Biochemist: The target is a RimI-like acetylase, and the site is a mostly helical surface with adjoining loops. The binder is a 67-residue minibinder.

Target sequence: MEYVVIEPDAVSEPNLRADLLDTWIAATDAGGSVGFTAPAPVHLVAETLDLALDRVAAGKDLLGVLHNGERYVGMGMLVSSNSPLNPHWRTVLRVMVHPKYQGGGAGRILMDGLRRSAVELGLEQLMLTVRDGNSLEQFYGKLGYRVVGTHPRAVRVAEDDYRDELMLVTDLT

Starting binder: SEVEDIEIYAENDTMVILKVKVKEGADLTAEEVLRRMKEAVPSELLEGARLRTVWRKGNNFYFVFQR

Folding the sequences together gives this model.
């Protein structure tokens, strides 16, 4: 299991796109907090991924992936802001590992890689959100993230089913 | 032809997505575009694959095949 940064000129590779789309669909269908609810709306996932890859191609965002020797099995992004006041931090988005390839510390390998990439970019802080009420807060806590806020009822996962989001940050300096 | 281009949008061991561009103003259904696309690509590309879904964005049709 290897962490790899995808260069801007490599984002259009069909193998990469297919592996990441497959990963996102599978994570969604397994109930992961990855921006959609099961059953995965394939066309919306594909469109969102395509827009995300366009930002990487433009040099705006960084894409880190996991490769197991045969395919890409995980992803995460360091998403920049257009604000001139935010050059020192980025949001970690779209963190996922394909359900069939989870375990063996895959999530930790991915997050450690993203942190190294953030340091190499000269960033001073990373921010992410997690849905409250699951083990993800403890996972990120062990990686040095701390809760700095709660957004009540931030997501609606079904009619009459609202979940809070926790805002977490980690300092890189 | 009303089909202007066919591109492998995504491909791995379990999935292939074909992006089919049609001429602006073409009045083709997804079924018609699918039929023409299948005639134009090597049959080996789609061997053993099942069409899972299709969507349209502008003049592009995206056909998702599961292997």
């Amino acid at each position: 299991m290897e962490y790899v940064v995808i260069e801007p000129d490599a984002v259009s590779e069909p193998n990469l796109r297919a592996d990441l789309l497959d990963t996102w669909i599978a994570a969604t269908d397994a109930g992961g907090s990855v921006g959609f609810t099961a059953p995965a709306p394939v066309h919306l996932v594909a469109e969102t991924l395509d827009l995300a890859l366009d930002r990487v191609a433009a040099g705006k965002d960084l894409l880190g992936v996991l490769h197991n020797g045969e395919r890409y099995v995980g992803m995460g992004m360091l998403v920049s802001s257009n604000s001139p006041l935010n050059p020192h931090w980025r949001t970690v988005l779209r963190v996922m590992v394909h359900p069939k390839y989870q375990g063996g510390g895959a999530g930790r390998i991915l997050m450690d890689g993203l942190r190294r990439s953030a340091v190499e970019l000269g960033l001073e802080q990373l921010m992410l959100t997690v849905r409250d009420g699951n083990s993800l807060e403890q996972f990120y806590g062990k990686l040095g993230y701390r809760v700095v806020g709660t957004h009540p009822r931030a997501v609606r996962v079904a009619e009459d089913d609202y979940r809070d989001e926790l805002m977490l940050v980690t300092d890189l300096t | 032809s009303e089909v202007e281009d066919i591109e492998i949008y995504a491909e791995n061991d379990t999935m292939v997505i074909l992006k089919v561009k049609v001429k602006e103003g073409a009045d083709l259904t997804a079924e018609e575009v699918l039929r023409r696309m299948k005639e134009a690509v090597p049959s080996e590309l789609l061997e053993g694959a099942r069409l899972r879904t299709v969507w349209r964005k502008g003049n592009n049709f995206y056909f998702v095949f599961q292997r």

Structural biologist: Every structure and every effect on binding here comes from computation, not measurement.

Biochemist: What does Y9F+N12D do to the binder?

Structural biologist: Y9, on strand 1, lies against the target's R17 and D50, hydrogen bonding to D50 and the R17 backbone. N12 touches target A18 and hydrogen bonds to D19. The mutant ranks far lower, with no reliable placement. Phenylalanine lacks the hydroxyl, and aspartate would face another acid, so either could be responsible.

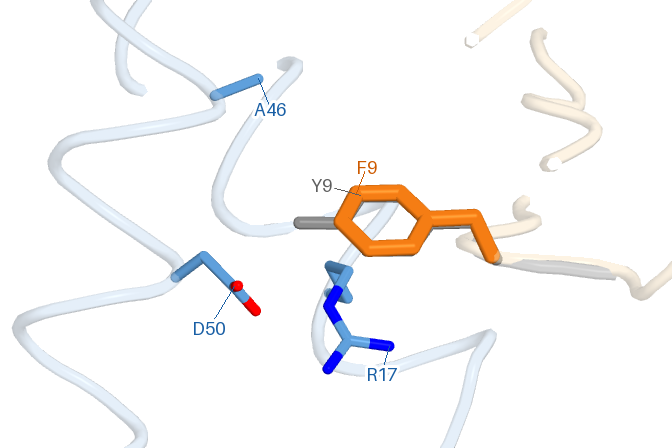
Y9F overlaid on the earlier pose near R17, A46 and D50, with the old side chain gray, the new one orange and target residues blue. The close-ups each come from a single predicted structure, whose polar contacts are dashed; a bond that most other predictions lack is treated as absent in the text.

Biochemist: And A10G+M15Q?

Structural biologist: A10 rests on the target's R17 and A18, and M15, on strand 2, on its L21 and D22. The modelled interface deteriorates, and the pose becomes uncertain. Glycine may loosen the strand, or polar glutamine may suit L21 poorly.

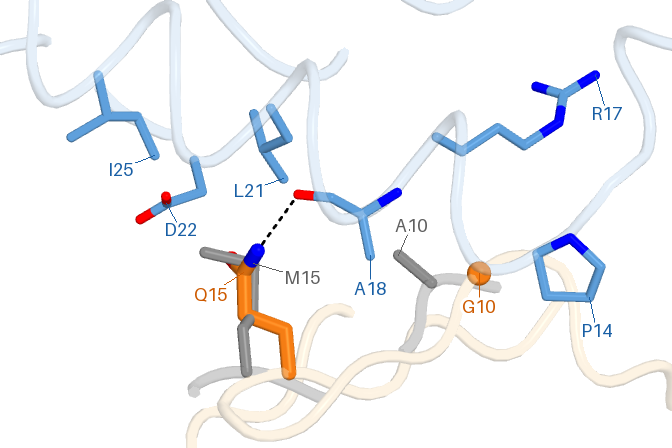
A10G+M15Q with target P14, R17, A18, L21, D22 and I25.

Biochemist: What about I17T?

Structural biologist: The binder's I17, on strand 2, only grazes target L21. This mutant is expected to be a much weaker binder and has no dependable pose. So faint a contact hardly explains that; perhaps isoleucine supports the sheet or the nonpolar surface beside M15.

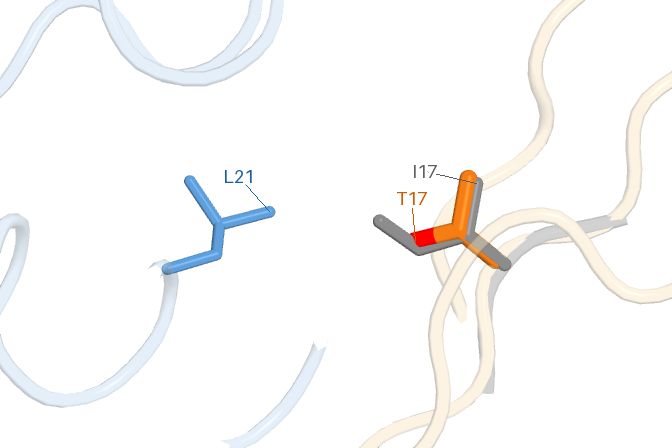
I17T overlaid on the earlier pose beside target L21.

Biochemist: How does A10L+K57Q fare?

Structural biologist: A10 sits against target R17 and A18, while K57, on strand 3, has no lasting contact. It ranks far lower and cannot be placed with confidence. Leucine may crowd the helix, though losing the lysine's charge could also matter.

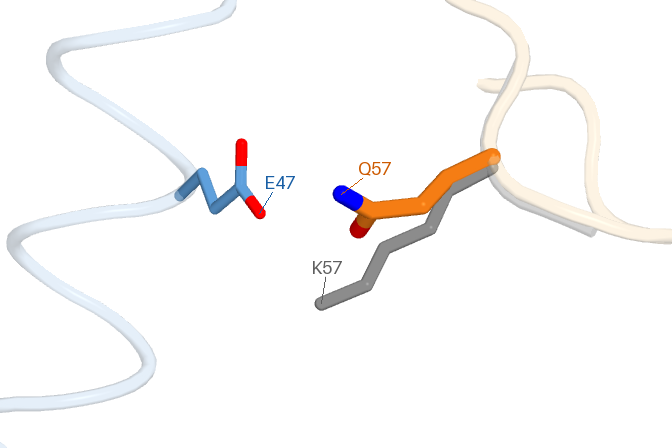
K57Q overlaid on the earlier pose near target E47.

Biochemist: Take M15Y+W55V.

Structural biologist: M15 covers target L21 and D22, and W55, on strand 3, covers H43 and A46. The modelled interface deteriorates sharply, leaving no clear pose. A rigid ring may fit badly at 15, and valine offers far less surface than tryptophan.

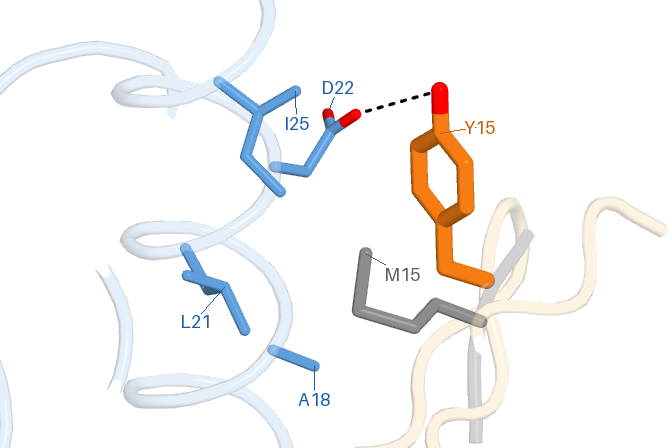
M15Y with target A18, L21, D22 and I25.

Biochemist: What happens with N12S?

Structural biologist: N12 meets the target's A18 and hydrogen bonds to its D19. A much weaker binder is expected, with no settled position. Serine can donate a hydrogen bond too, but may be too short to make this one.

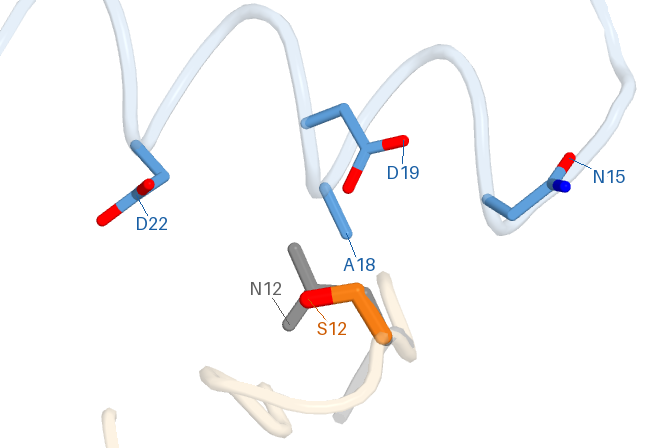
N12S with target N15, A18, D19 and D22.

Biochemist: And A10Y+E11Q?

Structural biologist: A10 touches target R17 and A18, and E11 makes a backbone-to-backbone hydrogen bond with P14. The pair ranks far lower, and its docking is unreliable. Glutamine keeps the same backbone, so I suspect the tyrosine's bulk, without being able to separate them.

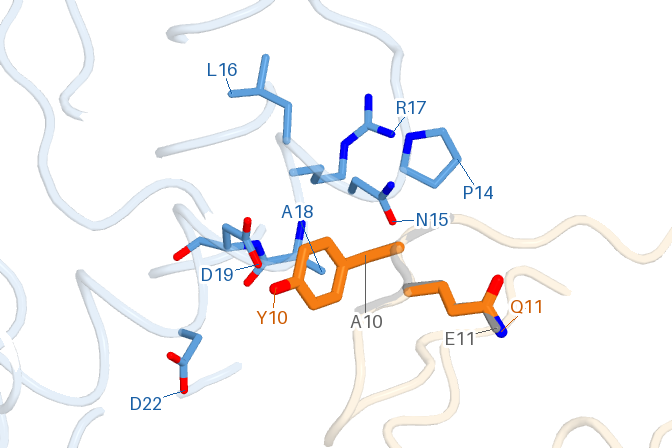
A10Y+E11Q overlaid on the earlier pose near target P14, R17 and A18.

Biochemist: What does M15R do?

Structural biologist: It replaces the methionine lying on target L21 and D22. The modelled interface deteriorates badly, and no trustworthy pose emerges. Arginine could in principle pair with D22, but covering L21 with a nonpolar group seems to matter more.

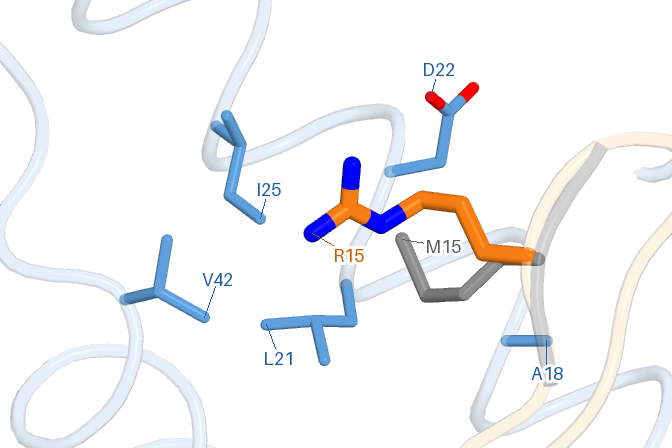
M15R overlaid on the earlier pose near target L21, D22 and I25.

Biochemist: How about K19R+T53E?

Structural biologist: K19, on strand 2, has no steady partner, and T53, on strand 3, touches target V42. This mutant ranks higher than the start and becomes the running best. E53 still touches V42 and adds hydrogen bonds to H43 and the backbone of V42 and H43. Its carboxylate plausibly caps the start of that helix, where backbone NH groups are free. Binder R52 gains a salt bridge to D29 and a hydrogen bond to the A40 backbone, and T14 bonds to D22, while the A10 contact with R17 and the E11 bond to P14 disappear. R19 stays off the interface, making E53 the likelier cause, though the two arrive together.

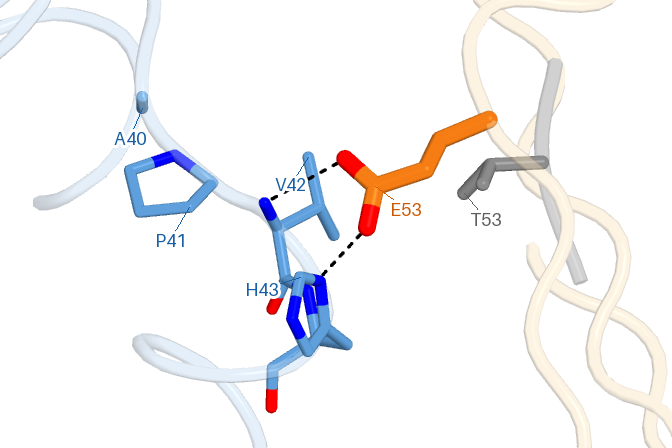
T53E with target A40, P41, V42 and H43.

Biochemist: On that background, what does N12R+I17Y do?

Structural biologist: N12 now hydrogen bonds to target D19 and touches D22, while I17 brushes L21 and V42. The result is expected to be a weaker binder than the running best. R12 forms a salt bridge with D19 but comes near the target's positive R71. Y17 meets L21 and hydrogen bonds to D22, and binder D13 pairs with target K100. However, Y9 loses its contacts with R17 and its bond to D50, which may outweigh those gains.

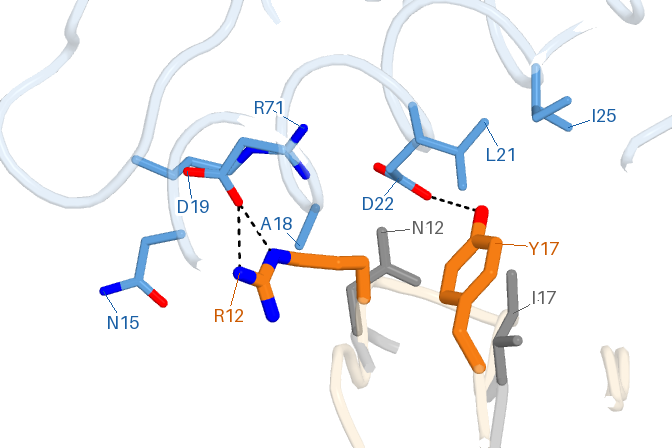
N12R+I17Y, with the old binder overlaid on the new pose, near target D19, L21, D22 and R71.

Biochemist: And W55Y?

Structural biologist: W55 spans the target's V42, H43 and A46. With tyrosine, the modelled interface deteriorates. Only the H43 contact survives, suggesting that the smaller ring cannot cover the patch. Binder Y9 swaps its bond to the R17 backbone for another with R17, and D13 pairs with target R71, apparently without compensating.

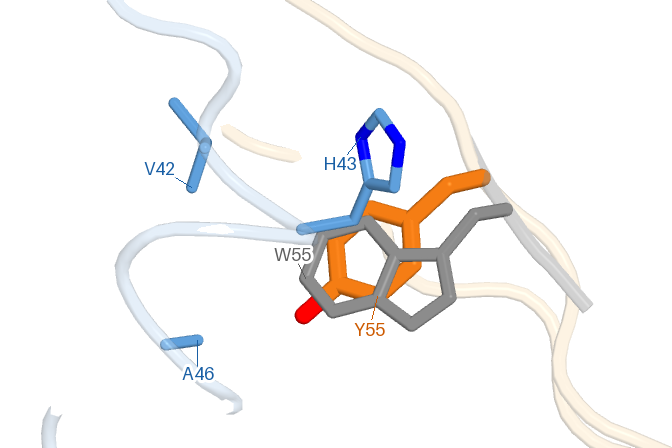
W55Y with target V42, H43 and A46.

Biochemist: What of I17V+W55S?

Structural biologist: I17 lightly touches target L21 and V42, and W55 lies across V42, H43 and A46. It ranks far below the running best, without a credible pose. Both mutations remove nonpolar surface, and the tyrosine result makes losing tryptophan the stronger suspect.

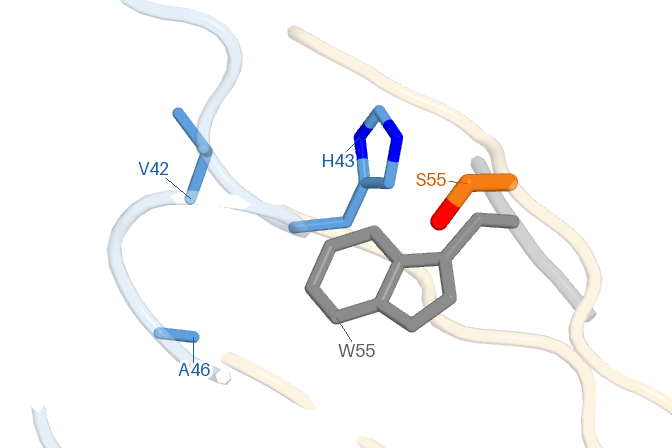
W55S with target V42, H43 and A46.

Biochemist: Then E53Y?

Structural biologist: E53 holds the target's V42 and H43 through hydrogen bonds and packing. The mutant is expected to be a weaker binder. Y53 keeps only the packing on V42, and the binder shifts. Strand 1 regains contacts with target P14, R17 and D50, but the T14–D22, M15–L21 and R52–D29 binder–target pairings go. This supports the idea that glutamate anchors the pose.

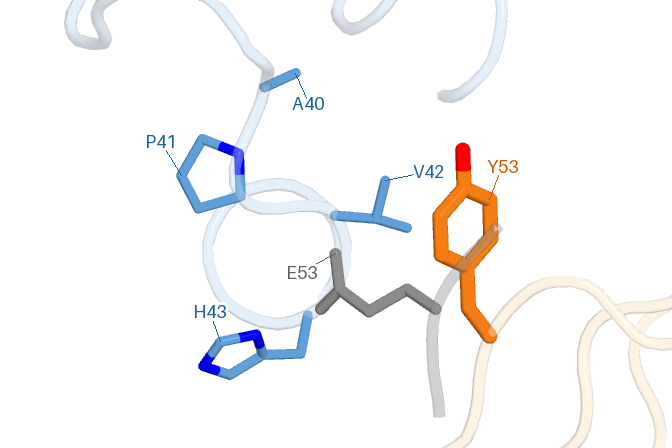
E53Y with target A40, P41, V42 and H43.

Biochemist: How does A10R+R52H compare?

Structural biologist: A10 rests on target A18. R52, on strand 3, pairs with D29, bonds to the A40 backbone and touches V42. The modelled interface deteriorates severely, and placement is doubtful. Histidine is shorter and mostly neutral, so it probably forfeits the salt bridge, while arginine at 10 may be crowded or repelled by target R17.

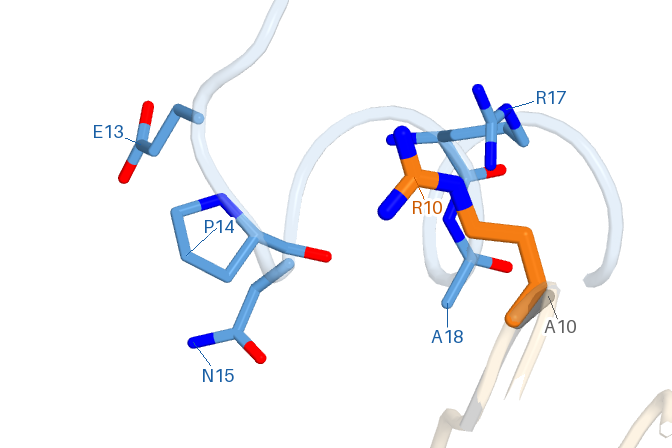
A10R overlaid on the earlier pose near target P14, R17 and A18.

Biochemist: And N12S+M15R?

Structural biologist: N12 engages the target's D19 and D22, and M15 its A18, L21 and D22. Together they rank far lower, with no convincing pose. Each ranks far lower alone in the starting design, so the same problems of reach and charge probably persist.

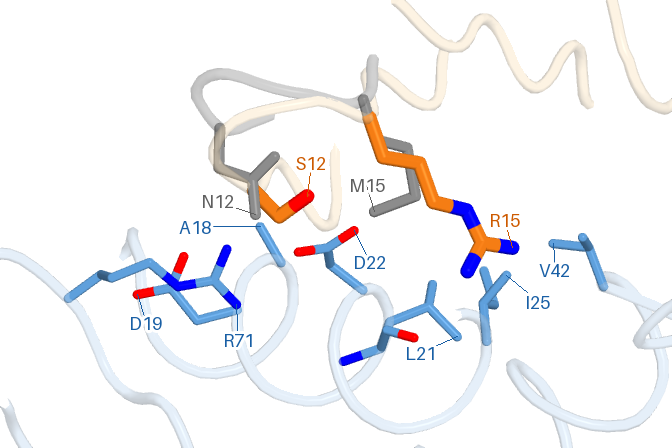
N12S+M15R overlaid on the earlier pose near target D19, L21 and D22.

Biochemist: What does E11R+T14S do?

Structural biologist: E11 only skims target N15 and A18, while T14, in a loop, hydrogen bonds to D22. This mutant is expected to be a stronger binder and becomes the running best. R11 skims the same residues, and S14 has only faint contact with D22 and R71, so the contacts don't explain the gain. Reversing a charge near the target's acidic D19 and D22 might help, but neither mutation appears alone.

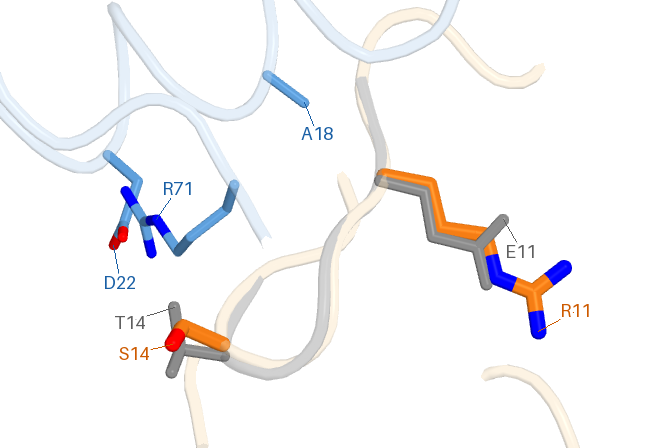
E11R+T14S with target A18, D22 and R71.

Biochemist: And M15L on top of that?

Structural biologist: M15 lies on the target's L21 and D22. The modelled interface improves, giving a new running best. Leucine keeps those contacts and adds I25. Its branched, nonpolar side chain probably fits this patch more snugly, without the polar or charged groups of glutamine, tyrosine and arginine.

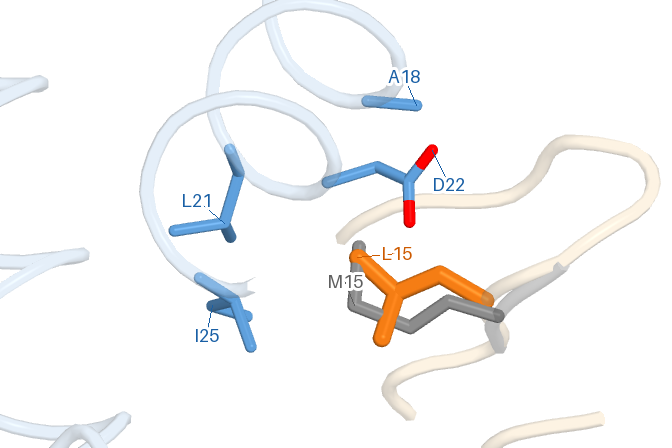
M15L with target A18, L21, D22 and I25.

Biochemist: Which design is best overall?

Structural biologist: That one, carrying E11R+T14S+M15L+K19R+T53E. It ranks far higher than the start, and its interface is predicted with confidence.

Final binder: SEVEDIEIYARNDSLVILRVKVKEGADLTAEEVLRRMKEAVPSELLEGARLREVWRKGNNFYFVFQR

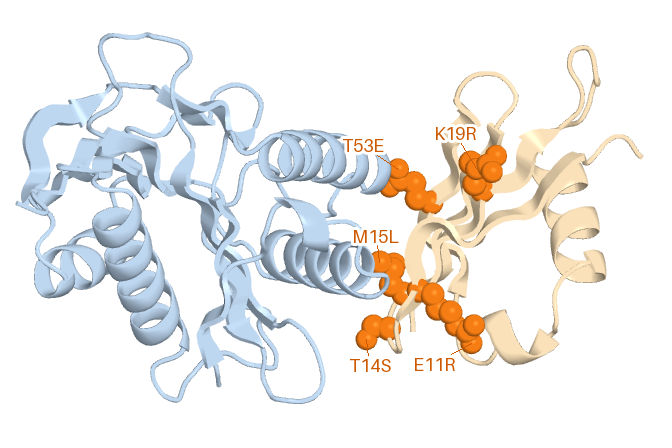
The final complex, with the target pale blue, the binder pale orange and side chains that differ from the start as orange spheres.

Biochemist: So what does this target want from a binder?

Structural biologist: The predictions favor nonpolar contacts flanked by well-placed polar groups. On binder strand 3, they favor arginine at 52 for target D29 and the A40 backbone, glutamate at 53 for the helix start at V42 and H43, and broad tryptophan at 55 across V42, H43 and A46. Binder V64 also rests on V42. On strand 2, leucine at 15 suits target L21 and I25, with isoleucine kept at 17. On strand 1, they favor asparagine at 12 for target D19, and retain tyrosine at 9 for R17 and D50 and small alanine at 10 against A18, although those two positions change only in paired mutations.

They disfavor arginine at 15, serine at 12, threonine at 17, tyrosine at 53, a smaller side chain at 55 and, less certainly, bulk at 10. A new salt bridge seems a poor trade when it comes with the loss of established contacts.